# Minibinder variants against an IrrE N-terminal-like domain

The target is an IrrE N-terminal-like domain-containing protein from Alicyclobacillaceae.

Target sequence: MSVHMPEEIHGAVQQLVDTFETNDPFRLSRLLHLHLLPGRTPAGIWGILMRYDNESFFGYDISISADKQRIYIAHEIGHLVLHGDHAPLFLELDEPRPSALEAEAQAFATDLLQEPERSLLQLNENWVLGHLGP

Starting binder sequence: NNEASAAARLLYLASGVFSKEEIKEIEKTLNEWADVFTDAIAKYFKMDDEKKKKLFKEIEKAIDEFMKELRKLRKKKEEKQ

Modelled complex:
């Protein structure tokens, strides 16, 4: 069912944060070659991923809260790290449980954003809740 | 891996049931994004105009395939009702 055990997902998060010394999804995307394209998406769409020649381009909605932007980008980083070039097209339509791959990416995102040494809170949690900008 | 490989990833925080109106909105959004992706990819790979036009056609095809899957999933859900 799952491609990765929970401890493997946590280990991947720790290795990423240790290597790049950040848990910020915007910084990590640049370091991992996830090309972020700001724009607008309708309600219920939080991102659009396209791949070309082993590069990933992710369109996201800049008008939503920065916390949501971070969650959505962290989720896509999870696919990049855990699932590589085999990220299929997924729709979360009326399913009580997401697919194993989506569940793994979400666990990755949750773990990354809660990583203890990241102290993301000193950088942006209260700041982000009060501001949404470039 | 020299072909365009396009995947659209749609996640809802809720059930993810799309109405006919939402499906039209999704299709419109993806078609608007086709230019954005084409421009970004073409710029990164330094494509000439001819290659960029071919890329745009590949992205349109990927959007069409995605929309077929989306409509198929909606039809499957309606049949379960």
């Amino acid at each position: 069912m799952s491609v990765h055990m929970p401890e493997e997902i946590h280990g991947a998060v720790q290795q990423l944060v240790d290597t790049f010394e950040t848990n910020d999804p915007f910084r990590l995307s640049r370091l991992l070659h996830l090309h972020l394209l700001p724009g607008r998406t309708p309600a219920g769409i939080w991102g659009i991923l396209m791949r070309y020649d082993n590069e990933s381009f992710f369109g996201y909605d800049i008008s939503i809260s920065a916390d949501k932007q971070r969650i959505y980008i962290a989720h896509e980083i999870g696919h990049l790290v855990l699932h590589g070039d085999h990220a299929p097209l997924f729709l979360e339509l009326d399913e009580p449980r997401p697919s194993a791959l989506e569940a793994e990416a979400q666990a990755f995102a949750t773990d990354l954003l809660q990583e203890p040494e990241r102290s993301l809170l000193q950088l942006n949690e209260n700041w982000v809740l009060g501001h949404l900008g470039p | 891996n020299n072909e365009a490989s396009a995947a659209a990833r749609l996640l809802y925080l809720a059930s993810g049931v799309f109405s006919k109106e939402e499906i039209k909105e999704i299709e419109k959004t993806l078609n608007e994004w086709a230019d954005v992706f084409t421009d970004a990819i073409a710029k990164y790979f330094k494509m000439d105009d001819e290659k960029k036009k071919k890329l745009f056609k590949e992205i349109e095809k990927a959007i069409d395939e995605f929309m077929k899957e989306l409509r198929k999933l909606r039809k499957k859900k309606e049949e379960k009702q």

Every structure and outcome below is a computed prediction, with no laboratory measurement behind it.

## 1. A7V

A7, in the binder's first helix, has no steady contact with the target. Carrying A7V, the binder forms a predicted interaction that roughly matches that of the starting design, which remains the reference.

In a shifted pose, V7 touches target L89 and makes a backbone hydrogen bond with target R51, while binder K76 gains a salt bridge to target D94. Binder F66 loses target L89, so gains and losses may cancel.

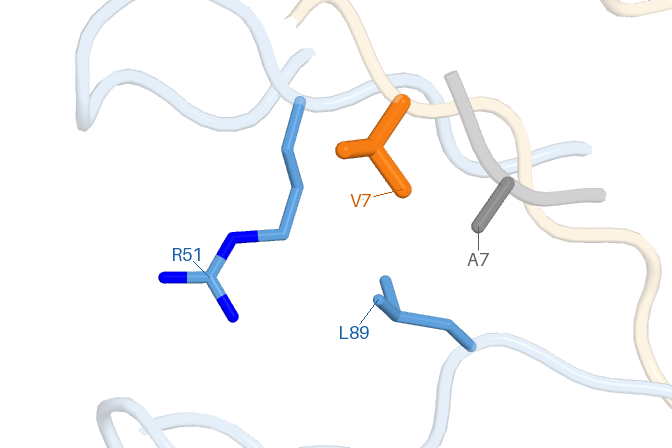
A7V beside target R51 and L89, with the old binder overlaid on the new pose, the old side chain gray, the new one orange and target residues blue. Here and below, any dashes link polar atoms that lie close in one sampled model; the discussion ignores those that don't recur across predictions.

## 2. L10N+A62I

Binder loop residue L10 only grazes target F90, and A62, in helix 4, makes no lasting contact. L10N+A62I is predicted to make the binder bind better, and this variant becomes the reference.

The pose shifts: N10 rests against target F90 and I62 against target P88 and L89, although binder R9 no longer packs against target H79. Isoleucine plausibly reaches a nonpolar patch that alanine is too short to cover, but neither change can be credited separately.

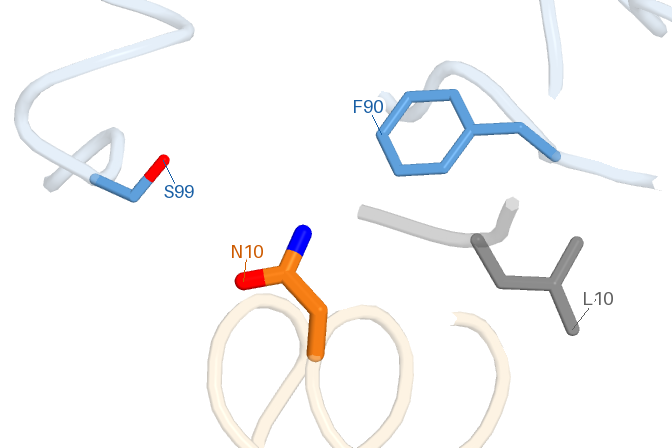
L10N near target F90 and S99, with the old binder overlaid on the new pose.

## 3. I41M+E58P

Binder I41, in helix 3, sits against target Y52 and F57, while binder E58, in helix 4, just brushes Y52. For the I41M+E58P variant, predicted affinity declines sharply, and the reference stands.

M41 keeps both aromatic partners and adds target M50, whereas P58 has no steady contact. Proline lacks the backbone NH that a helix needs, so a disturbed helix 4 is a likely cause, though methionine may contribute.

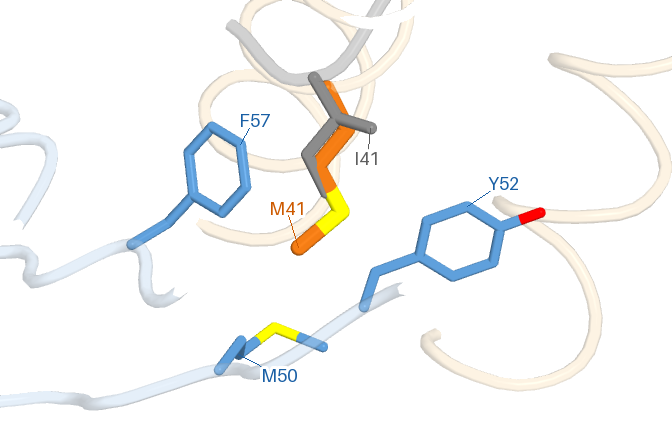
I41M with target M50, Y52 and F57.

## 4. I26K+T29Q

In binder helix 3, I26 touches target I45 and T29 touches target P42. Applied to the reference, I26K+T29Q is about neutral for predicted binding and is not retained.

K26 trades its nonpolar contact for a hydrogen bond to the backbone of target A43, and Q29 stays against P42. Both positions face a target loop, where there appears to be room for long polar side chains.

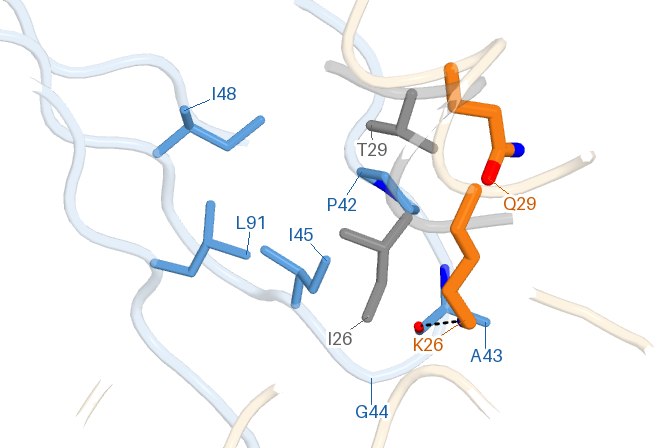
I26K+T29Q beside the target loop from P42 to I45, with target I48 and L91.

## 5. V17K

V17 lies in a binder loop and has no steady partner on the target. The V17K variant's computed affinity is higher than that of the reference, which it replaces.

K17 makes no steady contact either. Elsewhere, binder R9 gains contacts with target H79 and F90 and a backbone hydrogen bond to target S99, while binder I26 leaves target I45. The benefit seems indirect: lysine may suit a solvent-facing site better than valine and help the segment around R9 settle.

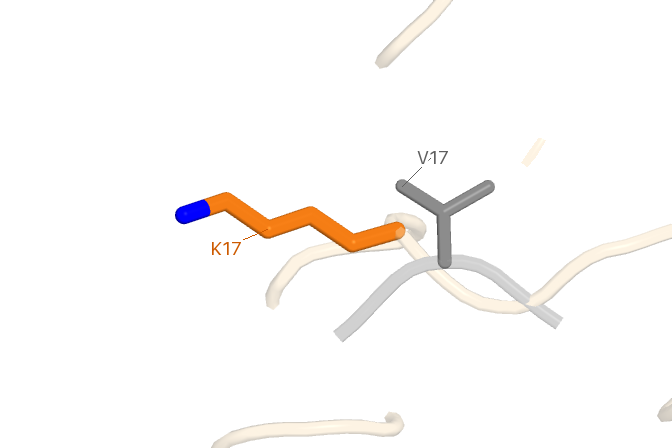
V17K, with no target residue near enough to be drawn.

## 6. F37L

Binder F37, in helix 3, covers L37, I48, M50 and F57 on the target's strands. Predicted binding after F37L is much weaker, so the reference is unchanged.

The leucine reaches only target L37 and M50. The pose shifts, and binder R9 loses its new links to target H79, F90 and S99, though it still rests against S99. A broad, flat ring probably fits this hydrophobic surface better than a smaller, branched side chain.

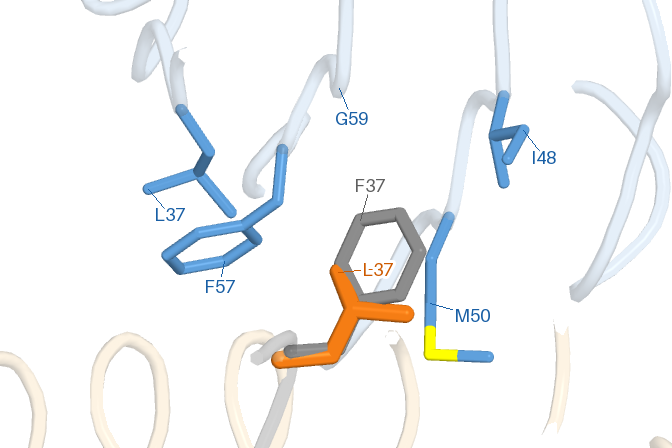
F37L among target L37, I48, M50, F57 and G59.

## 7. R9D+L30H

Binder R9 contacts target H79, F90, L101 and E102, forms a salt bridge with D85 and makes a backbone hydrogen bond to S99. Binder L30, in helix 3, lies against target I48, L89 and L91. Carrying R9D+L30H, the binder forms a weaker predicted interaction than the reference, and the pair is dropped.

In the shifted pose, D9 touches only target S99, and binder N10 and L11 lose hydrogen bonds to target E95. H30 keeps leucine's partners. A short, negative side chain probably suits this acidic site poorly, but placing polar histidine among hydrophobic residues could also carry a cost.

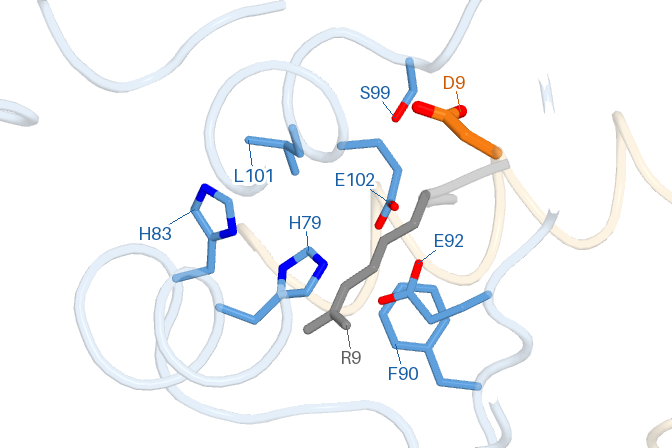
R9D with nearby target residues, including H79, F90, S99 and E102.

## 8. L55M

Binder L55, in helix 4, rests on target Y52. L55M is predicted to make the binder bind worse and is not kept.

M55 still touches Y52, so the local contacts do not explain the decline. The pose shifts, however, and binder R9 loses the three links that came with V17K.

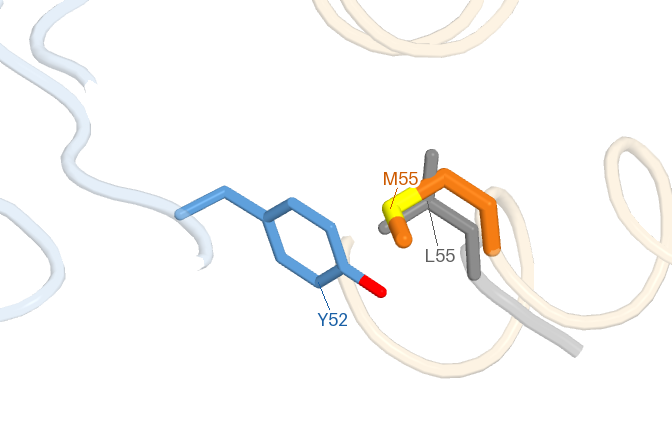
L55M next to target Y52.

## 9. F37M+F66L

Binder F37 spans target L37, I48, M50 and F57, and binder F66, in helix 4, covers target L89 and L91. For the F37M+F66L variant, computed affinity declines, and the reference stays.

M37 retains all four partners, while L66 keeps only L89. The pose moves and the same binder R9 links disappear. Removing two rings likely loosens the packing, although the cost cannot be divided between them.

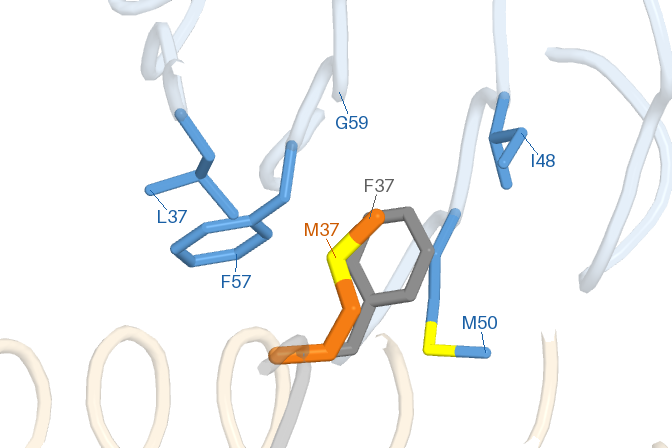
F37M among target L37, I48, M50, F57 and G59.

## 10. W33F

Binder W33, in helix 3, contacts target L37, G39, T41, I48 and G59 and hydrogen-bonds to the backbone of target R40. Applied to the reference, W33F disfavors predicted binding and is set aside.

F33 keeps only G39, I48 and G59, and binder N10 loses its hydrogen bond to target E95. The two target glycines presumably leave space for a large ring. Phenylalanine fills less of it and has no ring NH to offer R40.

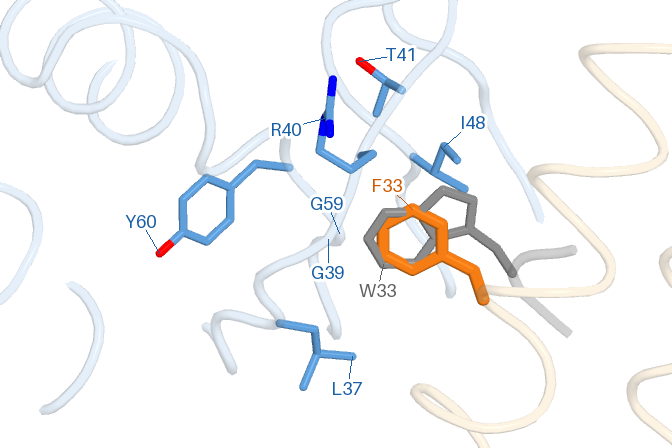
W33F with surrounding target residues, including G39, R40, I48 and G59.

## 11. W33R

Arginine now replaces the binder tryptophan that lies over target G39, I48 and G59. The W33R variant's modelled affinity is far lower than that of the reference, which is retained.

R33 hydrogen-bonds to the backbone of target L37 but reproduces none of the tryptophan's packing. The pose shifts, again at the expense of binder R9's three links. A flexible, charged side chain seems poorly matched to this largely nonpolar site.

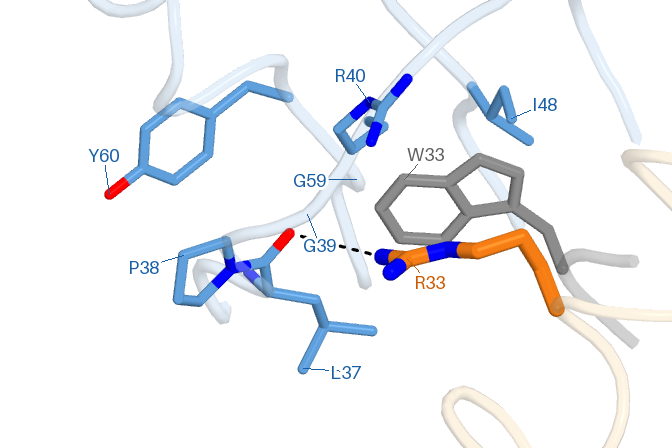
W33R near target L37, G39, R40, I48 and G59.

## 12. W33V

W33V puts a small hydrophobic residue where the binder's tryptophan bridges target L37, T41 and I48. Predicted binding after W33V is weaker, and the change is discarded.

V33 only skims target R40 and I48, and the shifted pose lacks the same binder R9 links. Hydrophobicity without sufficient reach appears inadequate here.

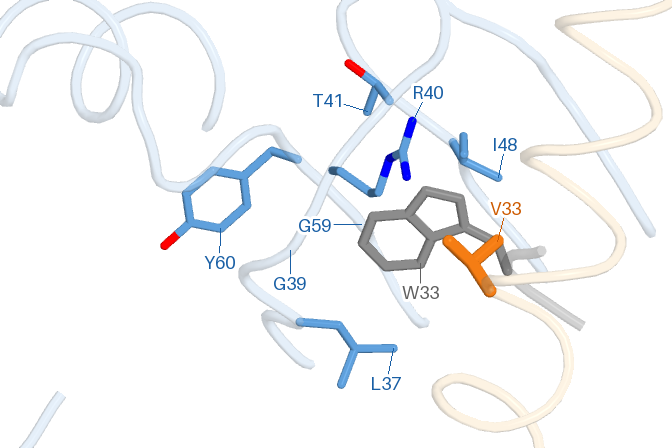
W33V near target L37, G39, R40, T41 and I48.

## 13. W33Q+I62L

Binder W33 fills the site beside target G39 and R40, and binder I62 touches target P88 and L89. Carrying W33Q+I62L, the binder forms a weaker modelled interaction than the reference, which stays in place.

Q33 makes only glancing contact with target G39, R40 and I48, while L62 preserves both of isoleucine's partners. The pose shifts and the binder R9 links are lost. The earlier single changes point to the missing tryptophan, though I62L is not tested alone.

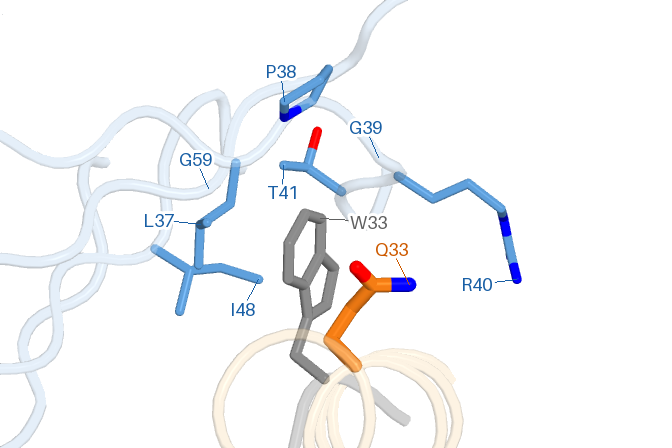
W33Q with nearby target residues, including G39, R40 and I48.

## 14. F37L+L55E

Binder F37 occupies the patch formed by target L37, I48, M50 and F57, and binder L55 leans on target Y52. F37L+L55E is predicted to make the binder bind much worse, and neither change is carried forward.

E55 of the binder stays against Y52 and adds a hydrogen bond to it. The new leucine reaches all four of phenylalanine's partners this time, but the pose shifts and the binder R9 links break. F37L alone also brings a large predicted loss, suggesting that touching the same residues does not substitute for the ring's fit.

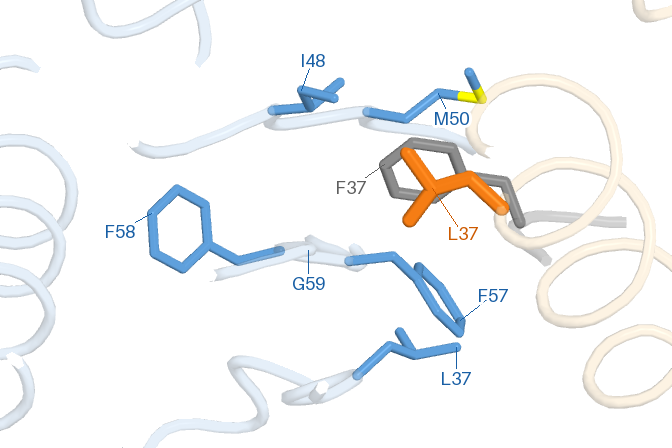
F37L with surrounding target residues, including L37, I48, M50 and F57.

## 15. Y44Q

Binder Y44, in helix 3, contacts target H35, E55 and F57 and hydrogen-bonds to E55. For the Y44Q variant, predicted affinity declines, leaving the reference as it is.

Q44 retains all three partners and the hydrogen bond, although the distant binder R9 links are lost. The local contacts offer no explanation, but an amide may cover H35 and F57 less effectively than a ring.

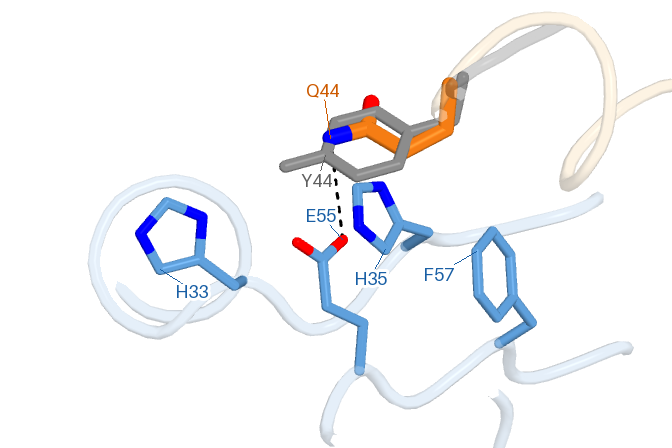
Y44Q with target H33, H35, E55 and F57.

## 16. E58F

Binder E58 makes only marginal contact with target Y52. Applied to the reference, E58F disfavors binding in the prediction and is not adopted.

F58 does settle against Y52, but the pose shifts and binder R9 again loses its three links. The added contact apparently fails to offset the rearrangement, whose cause is unclear.

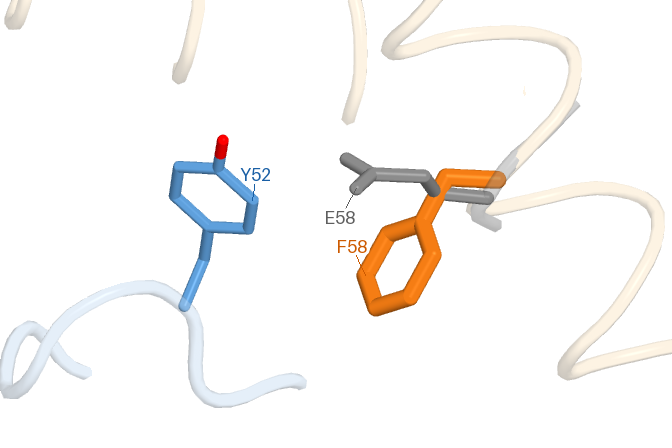
E58F next to target Y52.

## 17. W33Q+F37R

Binder W33 and F37 sit one helical turn apart and share target L37 and I48 as partners. The W33Q+F37R variant's expected affinity is far lower than that of the reference, and the pair is rejected.

Q33 keeps only a hydrogen bond to the backbone of target R40, and R37 touches just target I48 and M50. The pose shifts and the binder R9 links are absent. Polar side chains at both positions probably leave the hydrophobic strands poorly covered.

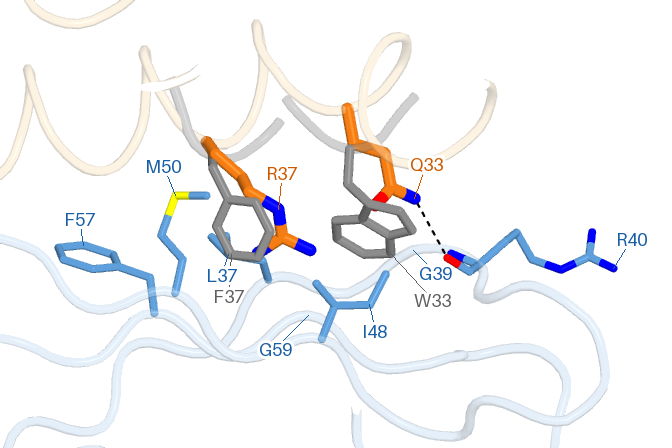
W33Q+F37R with target L37, G39, R40, I48, M50, F57 and G59.

## What the predictions favor

The best design overall is variant 5, which carries L10N+V17K+A62I. It is predicted to bind far better than the starting design, with a confidently modelled interface.

Final binder sequence: NNEASAAARNLYLASGKFSKEEIKEIEKTLNEWADVFTDAIAKYFKMDDEKKKKLFKEIEKIIDEFMKELRKLRKKKEEKQ

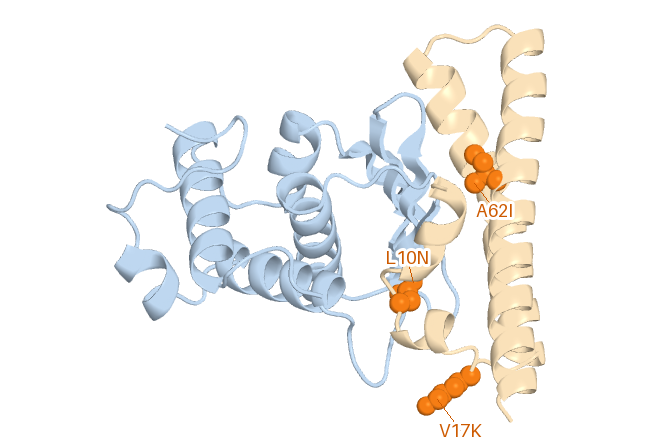
The final complex, with the target pale blue, the binder pale orange and side chains that differ from the start as orange spheres.

The predictions favor large aromatic side chains along binder helix 3, facing the target's strands. W33 supplies a broad ring over target G39, I48 and G59 and a hydrogen bond to the R40 backbone. F37 covers target L37, I48, M50 and F57, and Y44 meets target H35, E55 and F57. Every variant that replaces one of these three has weaker predicted binding, even when the same partners are touched.

Nonpolar binder residues extend this surface: L30, I62 and F66 around target L89, and I41 and L55 at target Y52. Of these, only L55 is changed alone, and leucine is preferred to methionine.

The second contact region is more polar. Binder R9 provides a long, positive side chain near target D85 and E102, and N10 hydrogen-bonds to target E95 and the L91 backbone. R9's links to target H79, F90 and S99 vanish in most of the less favorable variants, even after distant changes, so they may reflect the overall pose as much as local chemistry. Lysine is favored over valine at binder position 17 despite making no steady contact, and positions 7, 26 and 29 tolerate the changes tried.

The predictions argue against smaller or charged replacements for binder W33 and F37, and against phenylalanine at position 58. Aspartate at position 9 and proline in helix 4 also look unfavorable, although each is tested only alongside another change.